Engineer: The target is a DUF5605 domain-containing protein from the Terrabacteria group, possibly one domain of it: MNPEEVLWWSKGGKLTGSSPDRIAFLRRIVEESPGGVLDPLPSDWDVPCAGVKDDYYLYYFGFNQPKFRNMNRKAGIHYRVEIIDTWNMTVETLPGTYEGSFRIELPGTQYMAVRLTRAVS

The starting design is a 67-residue minibinder: MKSKKERKEEYLEFLRMMFQPVFDELLILISKADGSTRKKLLKMLEEYEKEADEFIKENAKKWDKKH

The predicted pose of the binder on its target:
């Protein structure tokens, strides 16, 4: 029986699914931001972006199911890229750093976010 | 060109959108439940709405301090 089936039949177990843990996860993601607060930024992908220009970008895809996104940043600024799944509460750090024009592969599911953090050079 | 007030509201709305999976899962569970289970889930929905509102208010204050 998968966890979701257990939730349906349980009266004292995890009746709420994973939503309590998601609140803690989201608070952590926001608090990890530089200075603990961000500004809205222009987004190339028609989805909301918040961050600090050149240093930090956090994109939230909401109901979109992106399989990939092409990023166009200034050459010479290197970014660590993280794929954030707000449904499953995971953060995947992509190997290495990225600059200029590059492609980010995504799982094609809802509630995804992408975070770019300027790498120390 | 966006005002300071407009930028603040856009940031707070960005944060609200990130709570979508919290509420969407709960609403799915509520839609499938009945009786006492539904009542418990509806009470938890109210509690999570309060927690999200408090988080947004907290971040609004932090935003004002930084700007």
């Amino acid at each position: 029986m998968n966890p979701e089936e257990v939730l349906w039949w349980s009266k004292g177990g995890k009746l709420t699914g994973s939503s309590p843990d998601r609140i803690a996860f989201l608070r952590r993601i926001v608090e990890e931001s530089p200075g603990g607060v961000l500004d809205p930024l222009p987004s190339d992908w028609d989805v909301p972006c918040a961050g600090v220009k050149d240093d930090y970008y956090l994109y939230y895809f909401g109901f979109n199911q992106p399989k990939f996104r092409n990023m166009n940043r200034k050459a010479g600024i290197h970014y660590r890229v993280e794929i954030i799944d707000t449904w499953n509460m995971t953060v995947e750090t992509l190997p290495g750093t990225y600059e200029g024009s590059f492609r980010i592969e995504l799982p094609g599911t809802q509630y995804m976010a992408v975070r770019l953090t300027r790498a120390v050079s | 060109m966006k005002s300071k007030k407009e930028r603040k509201e856009e940031y707070l709305e960005f944060l609200r959108m990130m709570f979508q999976p919290v509420f969407d899962e709960l609403l799915i569970l509520i839609s499938k439940a009945d009786g006492s289970t539904r009542k418990k889930l509806l009470k938890m929905l109210e509690e999570y709405e309060k927690e999200a509102d408090e988080f947004i208010k907290e971040n609004a204050k932090k935003w004002d301090k930084k700007h």

Where do they meet?

Analyst: The binder's two helices cover a target helix bearing Ser19, Ile23, Leu26, Arg27 and Val30, a loop around Val37, and a strand surface including Ala50, Leu58 and Tyr60. Target Trp87 and Tyr111 contribute from other loops. All structures and binding effects here are computed, not measured.

Engineer: Call the best design so far the parent sequence. With Thr37Asp in the binder, is binding tightened or loosened?

Analyst: Seemingly neither, in the prediction. Thr37, in helix 2, has no steady target contact. Aspartate reaches target Leu7 without evident benefit, so the starting design remains the parent sequence.

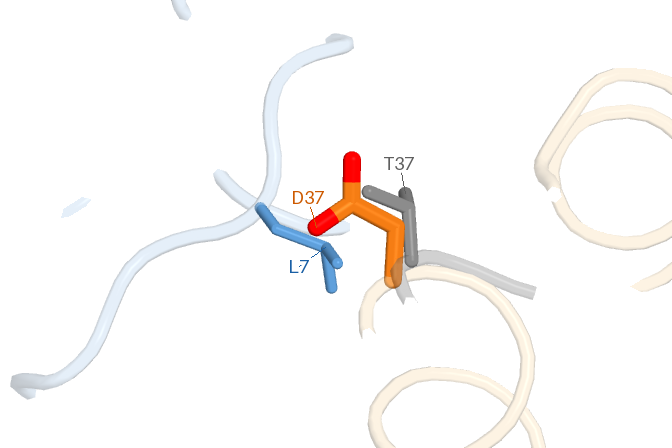
Thr37Asp near target Leu7, with the old side chain gray, the new one orange and the target's residues blue. Only one of the repeated predictions is pictured each time, with dashes for its possible hydrogen bonds; the description keeps to bonds found in a majority of the models.

Engineer: For Pro21Lys with Lys66Ala, which way does binding move?

Analyst: Sharply downward, as modelled. Pro21 in helix 1 nestles against target Arg22, Thr86, Trp87 and Tyr111. Lysine keeps only Tyr111, turning toward target Tyr60, Gly62 and Phe63. In helix 2, Ala66 gives up target Gly35 and only grazes Val37, while binder Val22 also loses target Ile23. Either mutation could be responsible, and both are discarded.

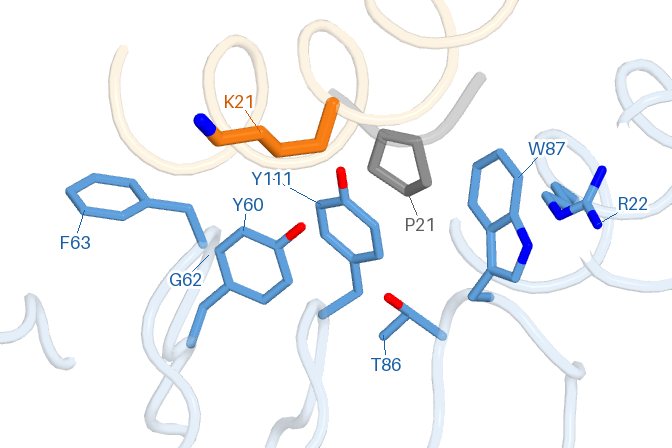
Pro21Lys among target Arg22, Tyr60, Phe63, Trp87 and Tyr111.

Engineer: Predict how Asp24Gly with Tyr48His shifts affinity.

Analyst: Downward; predicted affinity drops, and neither is kept. Gly24 loses the aspartate's hydrogen bond to target Tyr111, and glycine may also destabilize helix 1. In helix 2, His48 retains the tyrosine's contacts with target Pro20 and Ile23 but loses Ser19. The two effects cannot be separated.

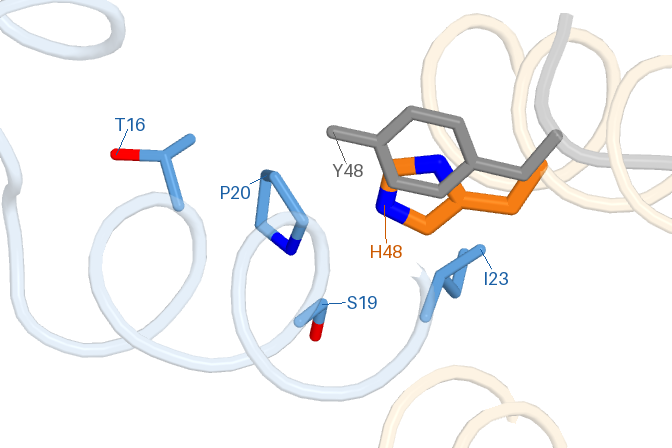
Tyr48His beside target Thr16, Ser19, Pro20 and Ile23.

Engineer: Does Glu58His improve affinity?

Analyst: No, computed affinity is steady, and the parent sequence stands. This helix 2 glutamate forms a salt bridge with target Arg27, whereas histidine has no lasting contact. The bridge appears dispensable, perhaps because water competes for both charges.

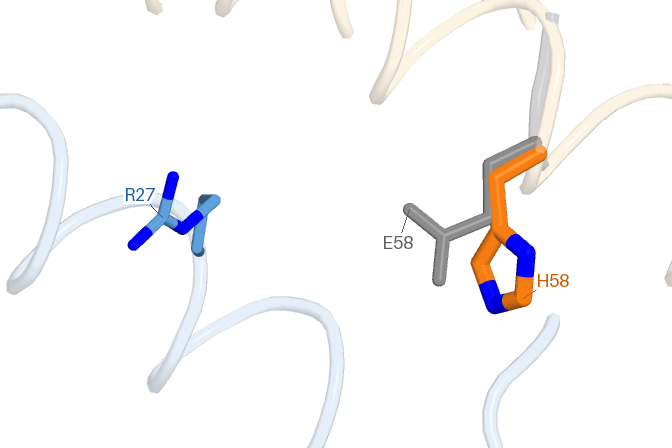
Glu58His with target Arg27.

Engineer: Do Met18Tyr and Pro21Tyr together tighten or loosen binding?

Analyst: They loosen it greatly in the prediction and are dropped. Tyr18 keeps the methionine's contacts with target Leu26 and Tyr60, adding Val30, Leu58 and a hydrogen bond to the Leu26 backbone. Tyr21 meets target Tyr60 and Tyr111 but leaves Arg22, Thr86 and Trp87. Two new rings on helix 1 may be too bulky here, though neither is tested alone.

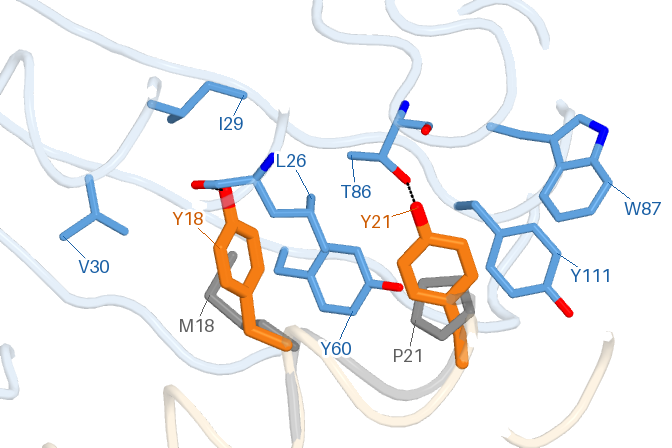
Pro21Tyr and Met18Tyr near target Leu26, Val30, Tyr60 and Tyr111, with the old binder laid onto the new pose.

Engineer: For Phe55Tyr, what is the direction of any change?

Analyst: No change is predicted, so phenylalanine stays. Either ring on helix 2 rests against target Arg27 and Val30, and the added hydroxyl seems to contribute little.

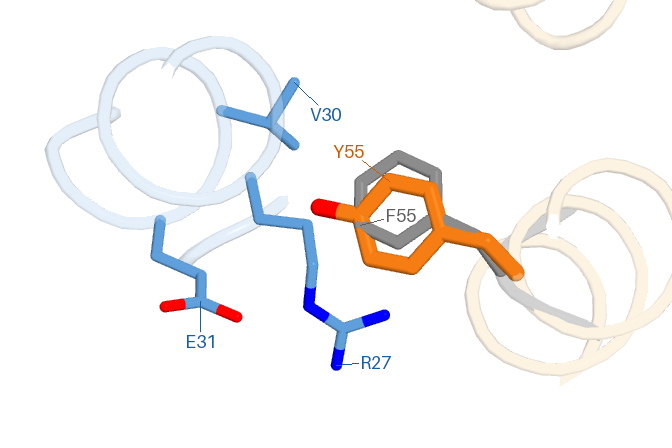
Phe55Tyr beside target Arg27, Val30 and Glu31.

Engineer: Predict the shift when Glu10Gln accompanies Phe55Tyr.

Analyst: Neither direction; expected affinity is about the same, and neither is adopted. Tyr55 again keeps its contacts. In helix 1, Gln10 lies against target Pro40 as glutamate does, suggesting that this contact needs no charge.

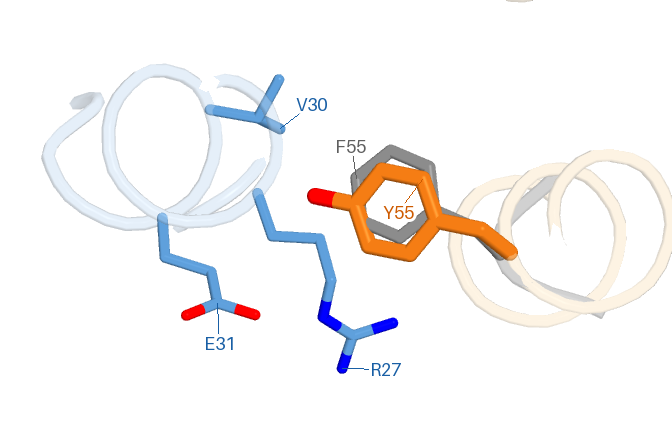
Phe55Tyr in this candidate, with target Arg27, Val30 and Glu31.

Engineer: Does Tyr11Leu with Pro21His improve affinity?

Analyst: No, modelled affinity drops, and the parent sequence stays. Tyr11 in helix 1 spans target Val37, Leu38 and Ala50, but the smaller leucine reaches only Leu38. His21 hydrogen-bonds to target Tyr60 while leaving Arg22, Thr86 and Trp87. Binder Trp63 also loses its hydrogen bond to the target Leu38 backbone. The cost could come from either mutation.

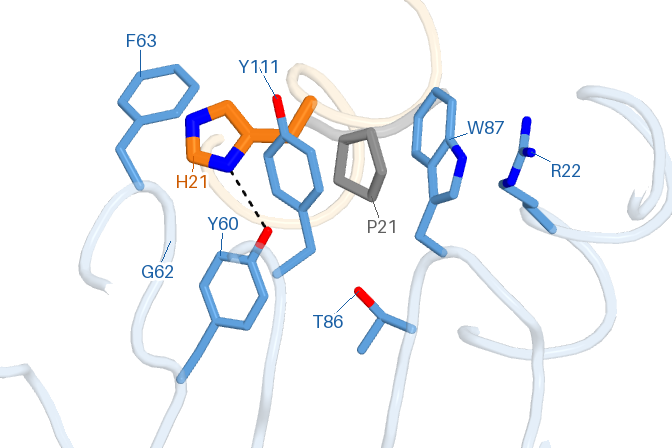
Pro21His among target Arg22, Tyr60, Phe63, Trp87 and Tyr111.

Engineer: With Asn59Gln, is binding tightened or loosened?

Analyst: Tightened, by the look of the prediction. Asn59 in helix 2 only brushes target Val30 and Gly36. Glutamine carries the same amide one carbon farther out, which apparently lets it settle against Val30 and hydrogen-bond to the Gly36 backbone. Binder Glu51 gains a salt bridge with target Arg27, and binder Lys66 a hydrogen bond to the target Val37 backbone, though some packing at target Gly35 and Asp39 is lost. This candidate becomes the parent sequence.

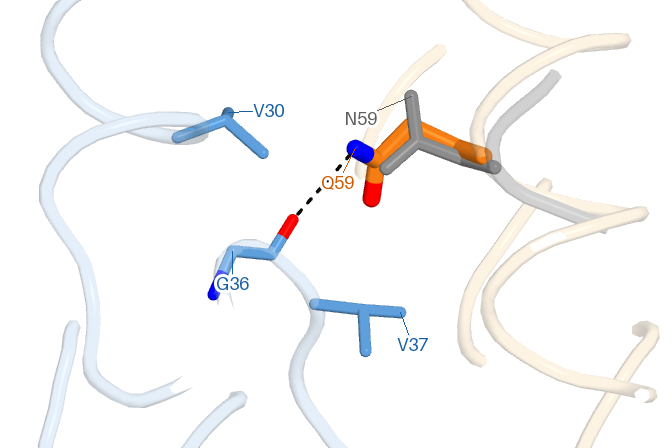
Asn59Gln beside target Val30, Gly36 and Val37.

Engineer: For Glu25Thr with Met44Phe, which way does binding go?

Analyst: Downward: predicted binding deteriorates, and both are discarded. Thr25 in helix 1 still touches target Trp87. In helix 2, Phe44 trades the methionine's contact with target Glu4 for target Leu15, Ser18 and Ser19. The binder shifts, its Leu15, Val22 and Tyr48 losing target Val30, Ser19 and Pro20, respectively. The ring may gain local contacts at the expense of the wider fit, but Thr25 could contribute too.

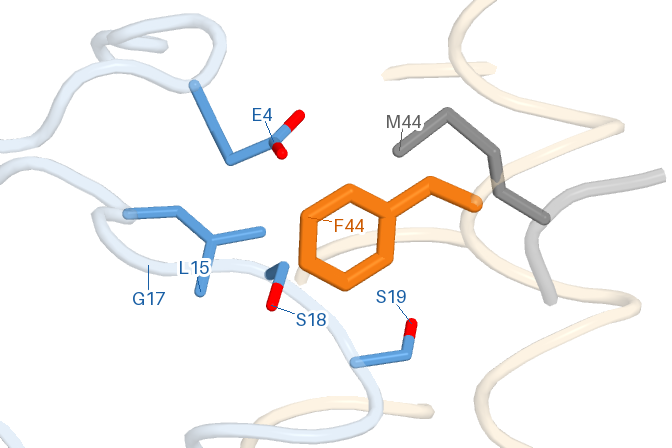
Met44Phe near target Glu4, Leu15, Ser18 and Ser19.

Engineer: Predict how Met44Thr with Tyr48Asp shifts affinity.

Analyst: Upward; affinity is expected to rise. Thr44 leaves target Glu4 and only skims Ser19. Asp48 gives up the tyrosine's contact with target Pro20, keeps Ser19 and Ile23, and adds a hydrogen bond to Ser19. A carboxylate is a good hydrogen-bond acceptor, and smaller polar side chains may fit better at the start of this target helix. The credit belongs to the pair, and both join Gln59 in the parent sequence.

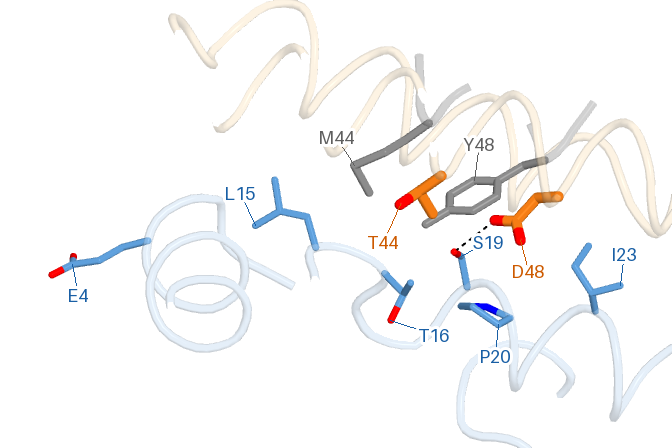
Tyr48Asp and Met44Thr near target Glu4, Ser19, Pro20 and Ile23.

Engineer: Does Thr37Asp with His67Asn improve affinity?

Analyst: No, predicted affinity holds level, and neither is kept. Position 37 stays clear of the target, while the terminal Asn67 loses histidine's hydrogen bond to target Asp39. Binder Arg7 gains a salt bridge with that aspartate, and binder Tyr11 a hydrogen bond to the target Leu38 backbone, possibly compensating.

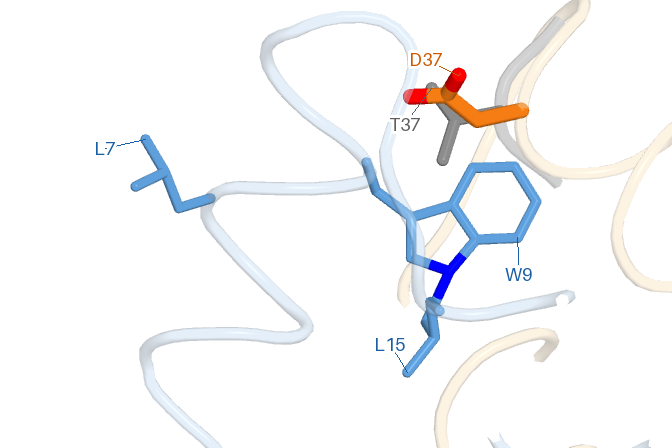
Thr37Asp with target Leu7, Trp9 and Leu15.

Engineer: Does Thr37Asp alone tighten or loosen binding in this parent sequence?

Analyst: Seemingly neither, as computed. Neither side chain holds a contact with the target here, and threonine remains.

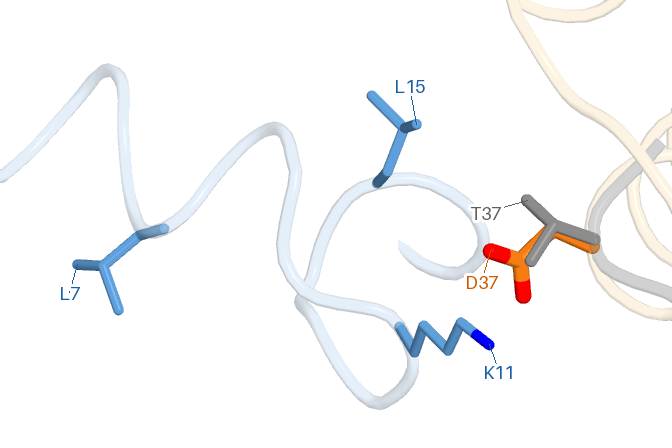
Thr37Asp with target Leu7, Lys11 and Leu15.

Engineer: For Lys40Gln, is there a change in either direction?

Analyst: None is predicted, so lysine stays. Neither residue at this helix 2 position steadily engages the target, which may be why the charge matters little.

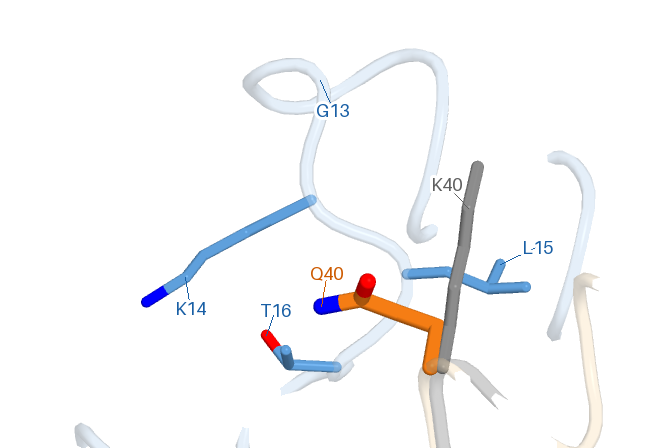
Lys40Gln with target Gly13, Lys14, Leu15 and Thr16.

Engineer: Predict the shift for Pro21Phe with Lys66Phe.

Analyst: Downward; modelled affinity falls, and both are dropped. Pro21 touches only target Tyr111 in this parent sequence, and phenylalanine adds target Leu26, Thr86 and Trp87. Phe66 stays against target Val37 but loses the hydrogen bond to its backbone. That loss, or removing proline's influence on helix shape, may outweigh the added packing.

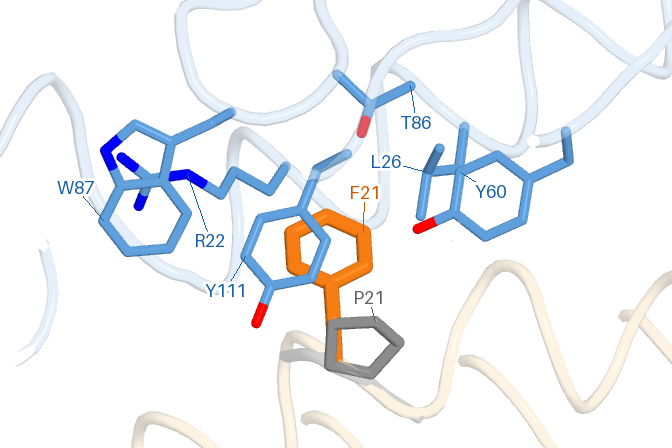
Pro21Phe among target Leu26, Thr86, Trp87 and Tyr111.

Engineer: Does Met17Gln improve affinity?

Analyst: No, expected affinity is steady, and methionine stays. Met17 in helix 1 leans on target Pro48, whereas glutamine only grazes target Pro48 and Tyr60. That hydrophobic contact seems to count for little.

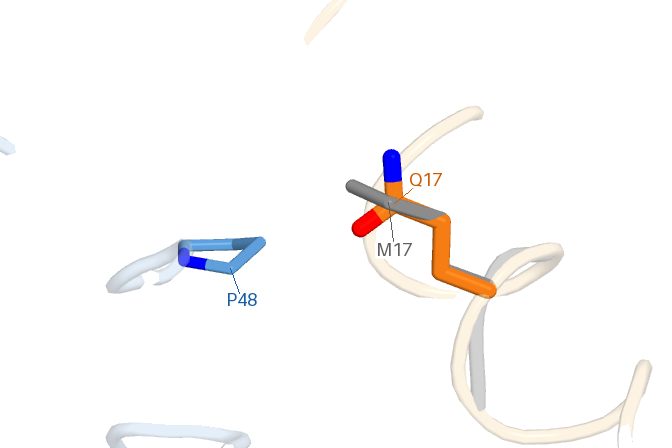
Met17Gln beside target Pro48.

Engineer: With Met18Leu and Glu54Asp, is binding tighter or looser?

Analyst: Neither, going by the prediction, so the parent sequence stands. Leu18 keeps target Tyr60 but loses target Leu26, and position 54 in helix 2 has no steady partner either way. Gains elsewhere, including binder Phe19 against target Arg27, may offset the loss.

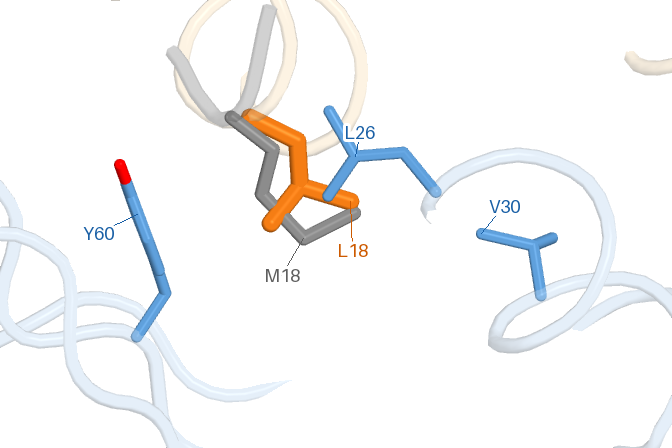
Met18Leu near target Leu26, Val30 and Tyr60.

Engineer: For Leu26Met with Lys40Gln, which way does binding move?

Analyst: Computed binding hardly moves, and neither is adopted. Binder position 26 in helix 1 meets target Ser19 with either of these similarly sized nonpolar side chains. Position 40 again makes no lasting contact.

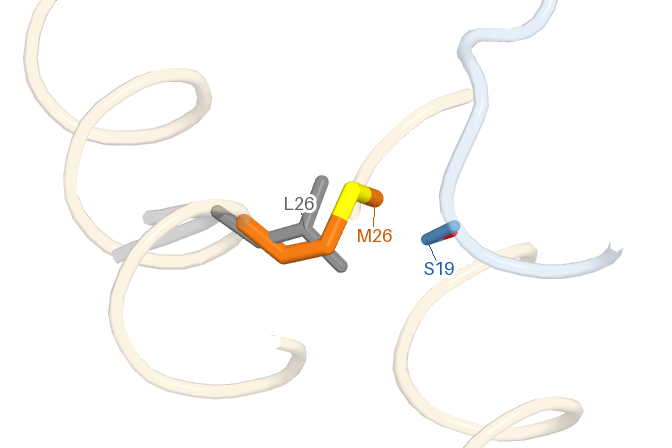
Leu26Met beside target Ser19.

Engineer: Predict how Asp34Ser shifts affinity.

Analyst: Neither direction; predicted affinity is about the same. This position lies in the loop between the binder's helices, away from the target with either residue, and aspartate stays.

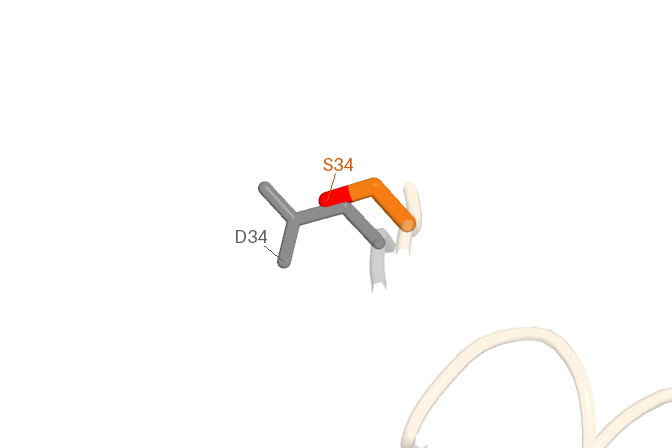
Asp34Ser, with no target residue close enough to be drawn.

Engineer: Which design is best overall?

Analyst: The one carrying Met44Thr, Tyr48Asp and Asn59Gln. It is predicted to bind far better than the start, with a confidently modelled interface: MKSKKERKEEYLEFLRMMFQPVFDELLILISKADGSTRKKLLKTLEEDEKEADEFIKEQAKKWDKKH

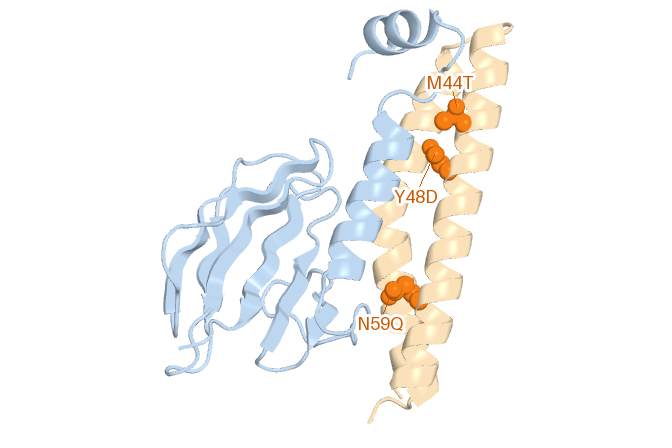
The final complex, with the target pale blue, the binder pale orange and the Met44Thr, Tyr48Asp and Asn59Gln side chains as orange spheres.

Engineer: What does this target want from a binder?

Analyst: The predictions favor an aromatic and nonpolar face on helix 1. Binder Tyr11 covers target Val37, Leu38 and Ala50, and binder Phe14 covers the target strands around Leu58 and Tyr60. Binder Leu15, Met18, Phe19 and Val22 line the target helix. Most of these are never mutated, so their importance is inferred from contacts.

On helix 2, the predictions favor polar groups of suitable reach: Gln59 for the target Gly36 backbone, and Asp48, paired with a small Thr44, for target Ser19. Binder position 55 accepts phenylalanine or tyrosine against target Arg27 and Val30, binder Glu51 pairs with that arginine, and binder Trp63 and Lys66 hold the target loop around Val37.

They also favor keeping binder Pro21. Every candidate replacing it with a larger residue fares worse, although each carries a second mutation. The pairs Asp24Gly with Tyr48His and Glu25Thr with Met44Phe are likewise best avoided, while the mutations at binder positions 10, 17, 26, 34, 37, 40, 54, 58 and 67 appear to matter little. Extra contacts from bulky side chains do not ensure better predicted binding; the gains here accompany new hydrogen bonds that leave the nonpolar face intact.